Student: The target is a HicB family antitoxin from a Rhodospirillales type II toxin-antitoxin system: MMEYKGYKAQIDFDNDAGVFVGEVINTHDGITFTGRSVDELRESFRRAVDDYLDLSCDMGGDGEQPFSGRLSIRINPILHRAIADCAAREGKSLSAWIADCLGRAAGVAKVKAS

The starting minibinder is: GRATIPGVDVDGVRVKRIDIRPSRRNEHHFRVVVEFYGDPENDKDGYTAESFSRFDPDTNLVSFRLRLYAPNGERVPKAYTRTVRLPN

Predicted complex (target, then binder):
């Protein structure tokens, strides 16, 4: 089992693709990498982990980050107004109000702000 | 469930197929595997891939980001991002 910066990966040979495929097993999301040799697999693993850890780094100038904490959604205008009113009544920014609601829905305990 | 995306161009690199399959190691993960055009025995054409995926069981959707590297280790500048619905 490969290990790097606390992340663990298991390797097998994928007959359909004709390459070795690695999977990181101790993350919430799936991380897959490939290689044709041990050296190539180790390099691919390090890159995949480093990219996962560097959520703020743009990977092509598009600003696409899976877990940057940035989220774009499109909602019904009536709902948009309703949640803005809710946030105002609680003295919160719209972003803060939404984040609190999403945290409760996802079962994530609040992290106290510094 | 699994899905296949044929004939993809990732920032100028032609990919024959992207295969999205359930992981045998984690029931909540999907393995994203890339097949390239060309001869597998030719090391000069050997791109490597890494992917990041998230499965939503309520909608049966897999969202993934695919990143490719040239044989010399140089990263293909743009990632390929897609959301696909898995068949039941």

Where do they meet?

Tutor: Binder strand 5 pairs with the target backbone at Gly30, Thr32 and Thr34, while binder arginines face the target's acidic Asp12, Asp14, Asp16 and Glu23. All structures and binding effects here are computed, not measured.

Student: Would the binder hold more firmly with Arg25 to Tyr, Glu50 to Val and Phe52 to His?

Tutor: No, far less firmly, by prediction. Originally, loop residue Arg25 forms salt bridges with target Asp12 and Glu23, while on strand 5 Glu50 touches target Phe33 and Phe52 touches target Tyr52. The mutant has no reliable pose to show which edit hurts.

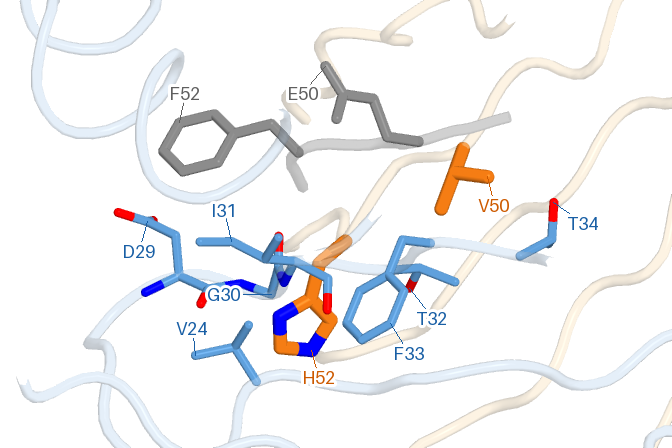
Phe52 to His and Glu50 to Val overlaid on the earlier pose, with old side chains gray, new ones orange and target residues, including Ile31 and Phe33, blue. The close-ups each come from a single predicted structure, whose polar contacts are dashed; the text goes by what most predictions agree on, which may be fewer bonds.

Student: Is Arg25 to Tyr alone a poorer binder than the start?

Tutor: No, it is predicted to be better, and becomes the best design so far. Tyrosine gives up the salt bridges but lies against target Gln10, Glu23 and Ile25 and hydrogen-bonds to Asp12. That fit plausibly repays the lost charge.

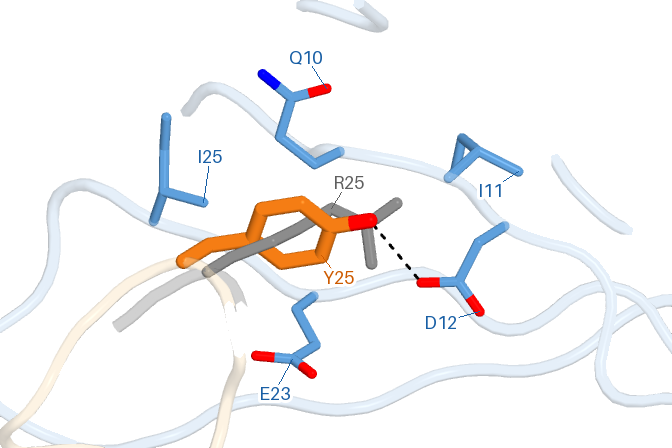
Arg25 to Tyr beside target Gln10, Asp12, Glu23 and Ile25.

Student: Does Arg54 to Ala strengthen or weaken that complex?

Tutor: Neither, in the model, so Arg54 stays. This strand 5 residue loses its salt bridge to target Asp29, which apparently contributes little.

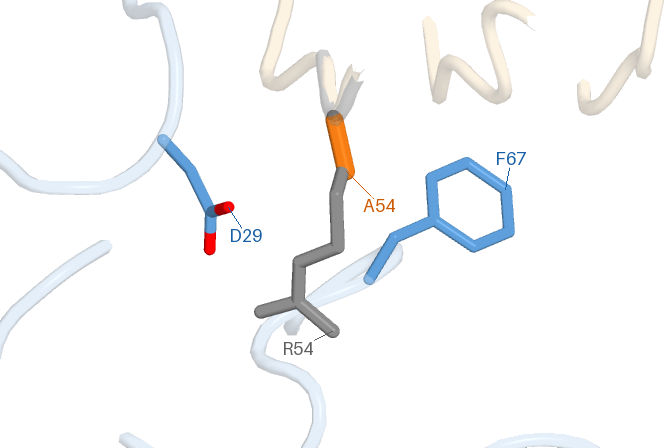
Arg54 to Ala near target Asp29 and Phe67, with the old binder overlaid on the new pose.

Student: Would Tyr25 to Glu give a firmer hold?

Tutor: No, a looser predicted hold, so Tyr25 stays. Glutamate still touches target Gln10 and Ile25 but loses the hydrogen bond to Asp12, and its charge probably suits this acidic patch poorly.

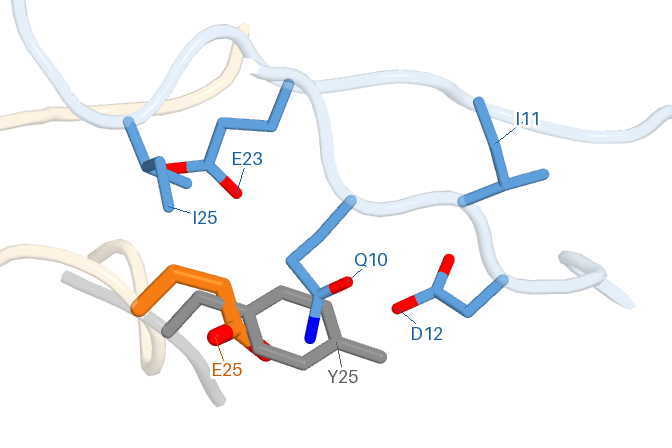
Tyr25 to Glu beside target Gln10, Asp12 and Ile25.

Student: Is the mutant with Ala49 to Leu and Ser51 to Ala a poorer binder?

Tutor: Yes, far poorer by prediction, and it is dropped. Both original residues pair through their backbones, with target Thr34 and Thr32 respectively. The new side chains may disturb that pairing, but no dependable pose shows how.

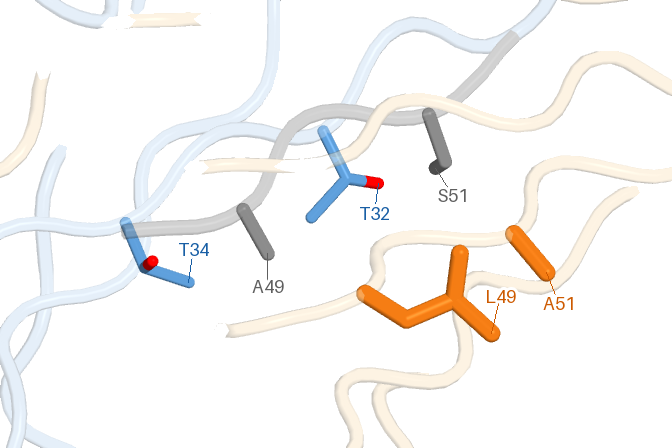
Ala49 to Leu and Ser51 to Ala overlaid on the earlier pose, by target Thr32 and Thr34.

Student: Do Arg31 to Glu, Val32 to Ala and Val34 to Ile strengthen or weaken the complex?

Tutor: They greatly weaken the modelled complex and are discarded. On strand 4, Arg31 bridges to target Asp12 and Glu23, whereas glutamate puts like charge beside Glu23. That seems the likeliest cause, though binder Ala32 also loses a backbone hydrogen bond to target Thr32. Position 34 stays peripheral.

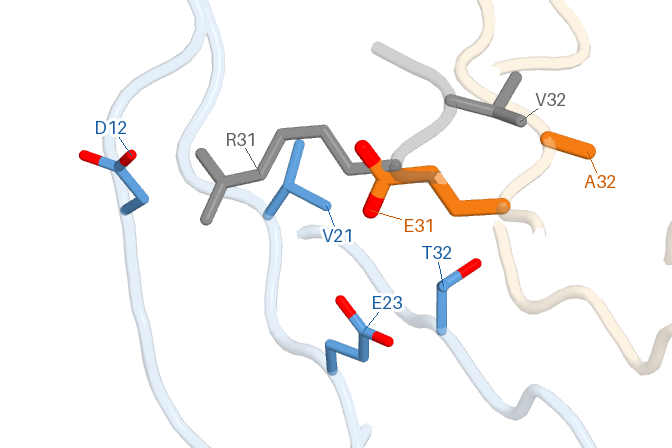
Arg31 to Glu and Val32 to Ala near target Asp12, Glu23 and Thr32.

Student: Would Arg21 to Pro, Arg31 to Lys and Phe52 to Ile tighten the hold?

Tutor: No, the computed hold is far looser, so none is kept. Beforehand, the arginines pair with target acids and Phe52 rests on target Tyr52 and Leu55. Proline could distort strand 3, but the mutant cannot be placed with confidence.

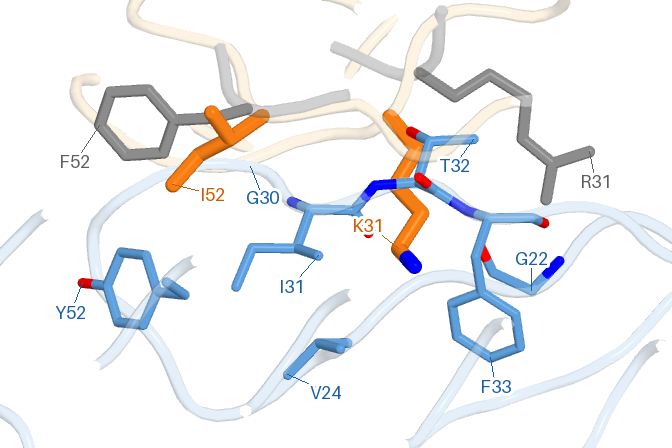
Phe52 to Ile and Arg31 to Lys overlaid on the earlier pose, near target Ile31, Thr32 and Tyr52.

Student: Do Tyr25 to Gln and Ser53 to His make a poorer binder?

Tutor: Yes, a far poorer one is predicted, and both are dropped. They alter the loop against target Ile25 and the strand residue paired with target Gly30. Without a trustworthy pose, the cause remains open.

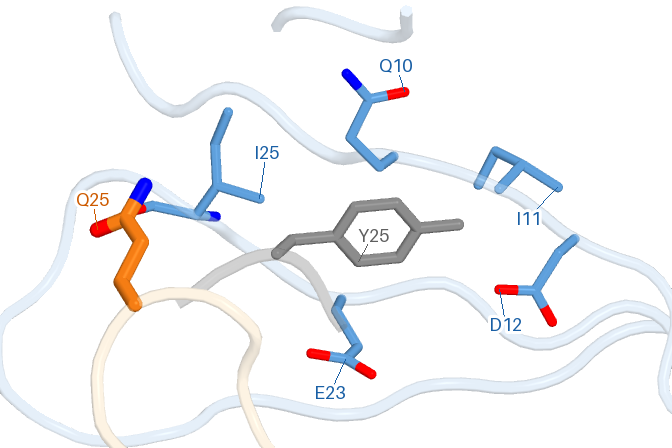
Tyr25 to Gln overlaid on the earlier pose, near target Asp12 and Ile25.

Student: Do Phe30 to Val, Thr48 to Ser and Glu50 to Lys strengthen or weaken binding?

Tutor: Neither, as computed, so they are left out. Lys50 turns repulsion with target Asp51 into a salt bridge, but Ser48 loses the hydrogen bond to target Arg47, and binder Ala49 loses its pairing with target Thr34. These may cancel, with position 30 only grazing the target.

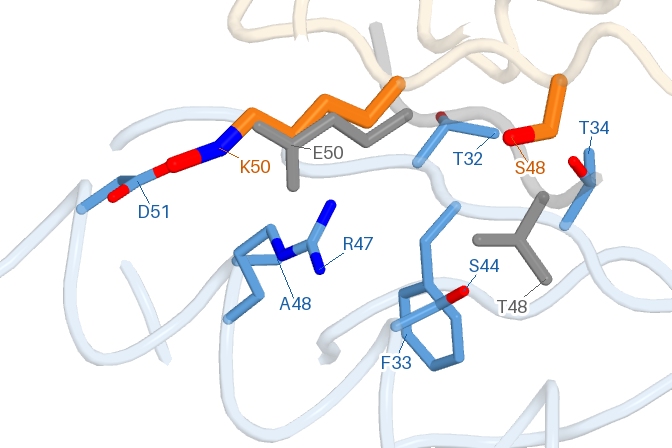
Glu50 to Lys and Thr48 to Ser near target Thr34, Arg47 and Asp51.

Student: Would the binder hold more firmly with Val34 to Ala and Asp45 to Ser?

Tutor: Yes, by prediction, making this the best design so far. Loop position 45 gains a backbone hydrogen bond to target Arg36. Position 34 still only brushes target Ala17, but binder Glu35 now settles against it. Either edit could be responsible.

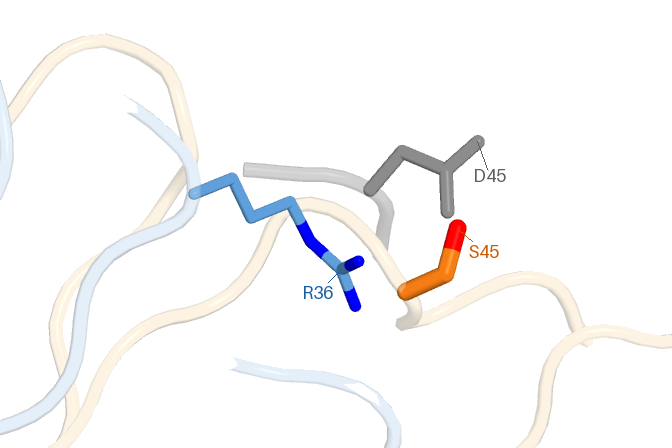
Asp45 to Ser beside target Arg36.

Student: Is a mutant adding Phe30 to Ala and Phe52 to Val poorer?

Tutor: No, it is predicted to bind better, and both edits carry forward. Val52 keeps target Asp29 and Tyr52 but loses Met59, while position 30 remains marginal. Binder Arg54 and Tyr69 gain hydrogen bonds to target His28 and Asp51 respectively, so less bulk may let neighbours settle.

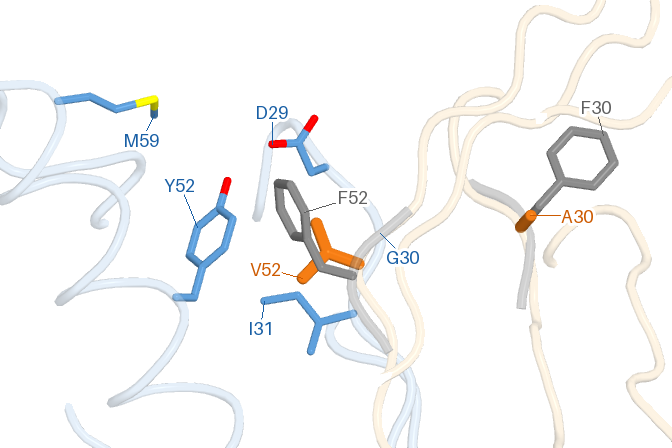
Phe52 to Val and Phe30 to Ala, with target Asp29, Tyr52 and Met59.

Student: Do Val52 to Arg and Gly73 to Thr strengthen or weaken the complex?

Tutor: Neither, in the model, and they are not kept. Arginine touches target Asp29 and Tyr52 as valine does, and loop position 73 loses only a glancing contact with target Arg47.

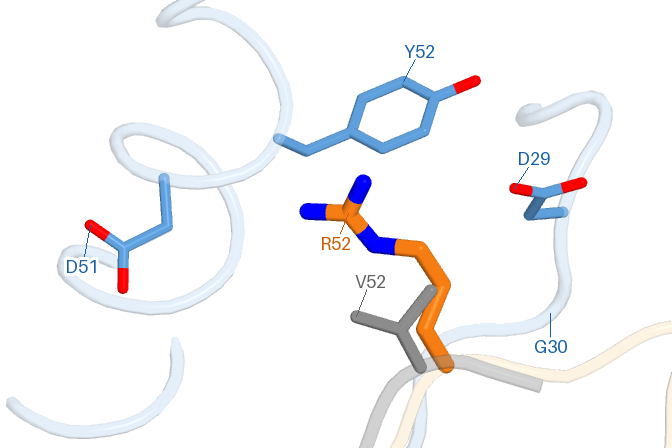
Val52 to Arg beside target Asp29 and Tyr52.

Student: Would Asp19 to His, Ser45 to Asp and Glu50 to Met give a firmer hold?

Tutor: Yes, a firmer one is predicted, and this becomes the best design so far. Met50 still lies on target Phe33 and Ala48, losing a salt bridge to Arg47 but also the repulsion from Asp51. On strand 3, His19 reaches target Asp16, and binder Arg21 bridges to target Asp14 and Asp16. Removing acids near acids may outweigh position 45's lost bond to target Arg36.

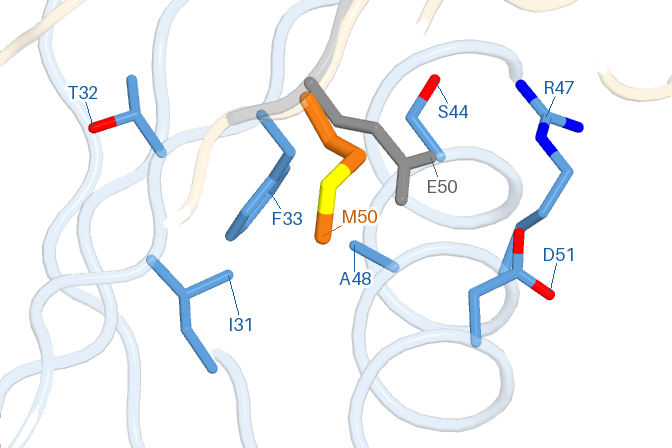
Glu50 to Met among target Phe33, Arg47, Ala48 and Asp51.

Student: Do Arg31 to Met and Glu35 to Asp make a poorer binder?

Tutor: Yes, poorer as modelled, so both are dropped. Methionine preserves packing against target Val21 and Glu23 but loses the salt bridges to Asp12, Asp14 and Glu23. Binder Asp35 still touches target Ala17, so the lost charge is the likelier cause.

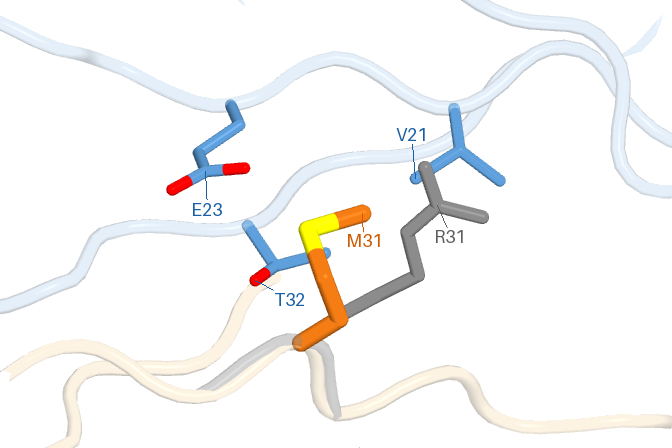
Arg31 to Met near target Val21 and Glu23, with the old binder overlaid on the new pose.

Student: Does Arg75 to Met strengthen or weaken binding?

Tutor: Neither, by prediction, and Arg75 stays. This loop position still touches target Asp51 without the salt bridge, which seems dispensable.

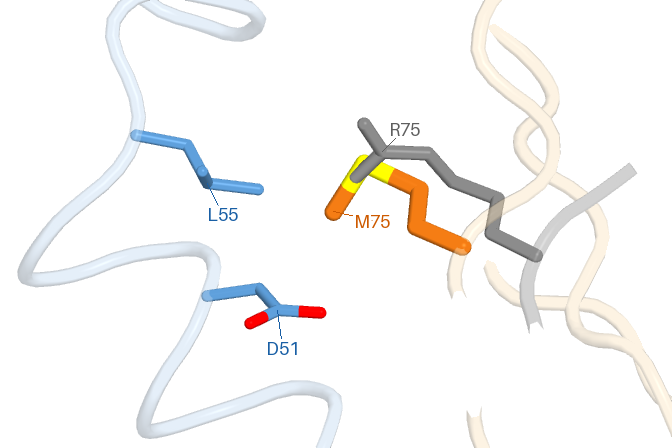
Arg75 to Met near target Asp51 and Leu55.

Student: Would Tyr25 to Arg and Arg54 to Tyr tighten the hold?

Tutor: No, the predicted hold is far looser, and neither is kept. Arg25 bridges to target Asp12 but leaves Ile25, and binder Tyr54 loses the hydrogen bonds to target His28. The pose shifts and contacts with target Asp16 are lost, which may explain the size of the drop.

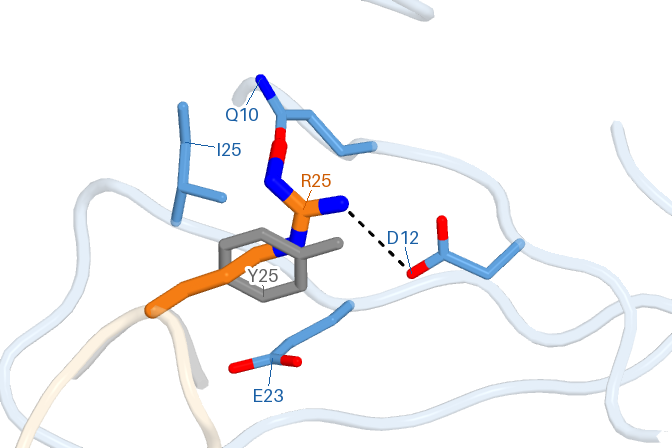
Tyr25 to Arg near target Asp12 and Ile25, with the old binder overlaid on the new pose.

Student: Is the mutant with Arg54 to Ala and Arg75 to Ala poorer?

Tutor: No, it is computed to be equivalent, and is not adopted. Their contacts with target His28 and Asp51 vanish, while binder Asp43 gains a salt bridge to target Arg36. Neither arginine appears essential.

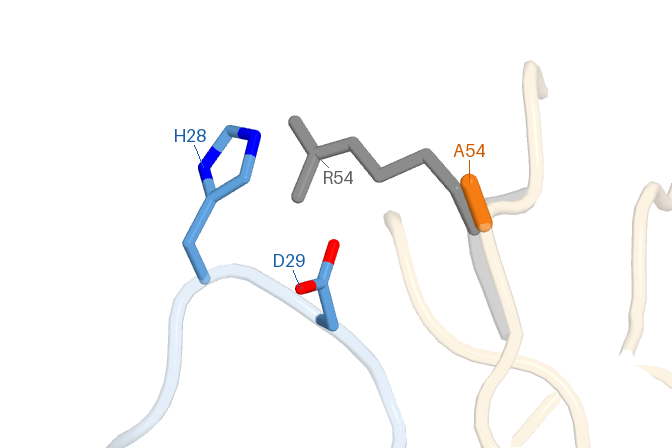
Arg54 to Ala beside target His28 and Asp29.

Student: Do Tyr25 to Ser, Arg67 to Phe and Arg75 to Glu strengthen or weaken the complex?

Tutor: Neither, as modelled, so they are set aside. Serine touches target Ile25 and hydrogen-bonds to Gln10, perhaps partly replacing tyrosine. On strand 6, position 67 moves from target Leu55 to Cys57, while binder Glu75 loses contact with target Asp51.

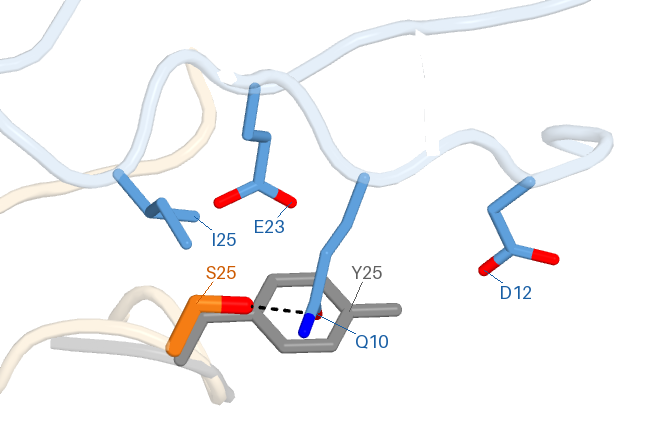
Tyr25 to Ser beside target Gln10, Asp12 and Ile25.

Student: Which design is best overall?

Tutor: The one carrying His19, Tyr25, Ala30, Ala34, Met50 and Val52. It has a confidently modelled interface and is predicted to bind far better than the start: GRATIPGVDVDGVRVKRIHIRPSRYNEHHARVVAEFYGDPENDKDGYTAMSVSRFDPDTNLVSFRLRLYAPNGERVPKAYTRTVRLPN

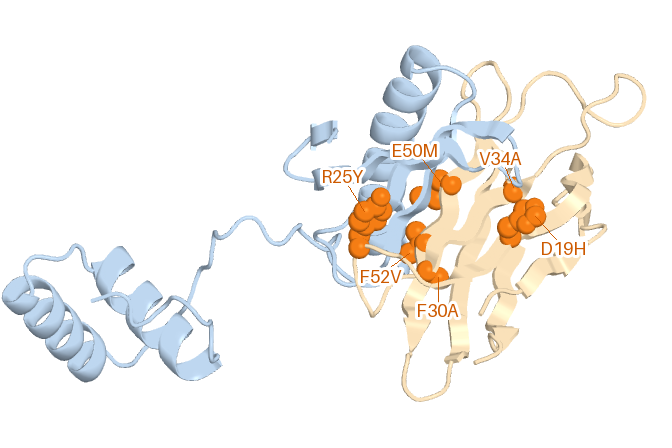
The final complex, with the target pale blue, the binder pale orange and side chains that differ from the start as orange spheres.

Student: What does this target want from a binder?

Tutor: The predictions favor strand pairing through binder Ala49, Ser51 and Ser53, with Arg21 and especially Arg31 facing the target's acids. At binder position 25 they favor an uncharged side chain that both packs and hydrogen-bonds, with tyrosine the best supported. Methionine suits position 50 and valine or arginine suits 52, though that evidence comes from combined edits. Binder Arg54 and Arg75 can give way to alanine.

The predictions argue against acids facing the acidic patch and against removing the charge at binder position 31. Less certainly, they disfavor proline in strand 3 and bulky side chains at binder positions 49 and 53.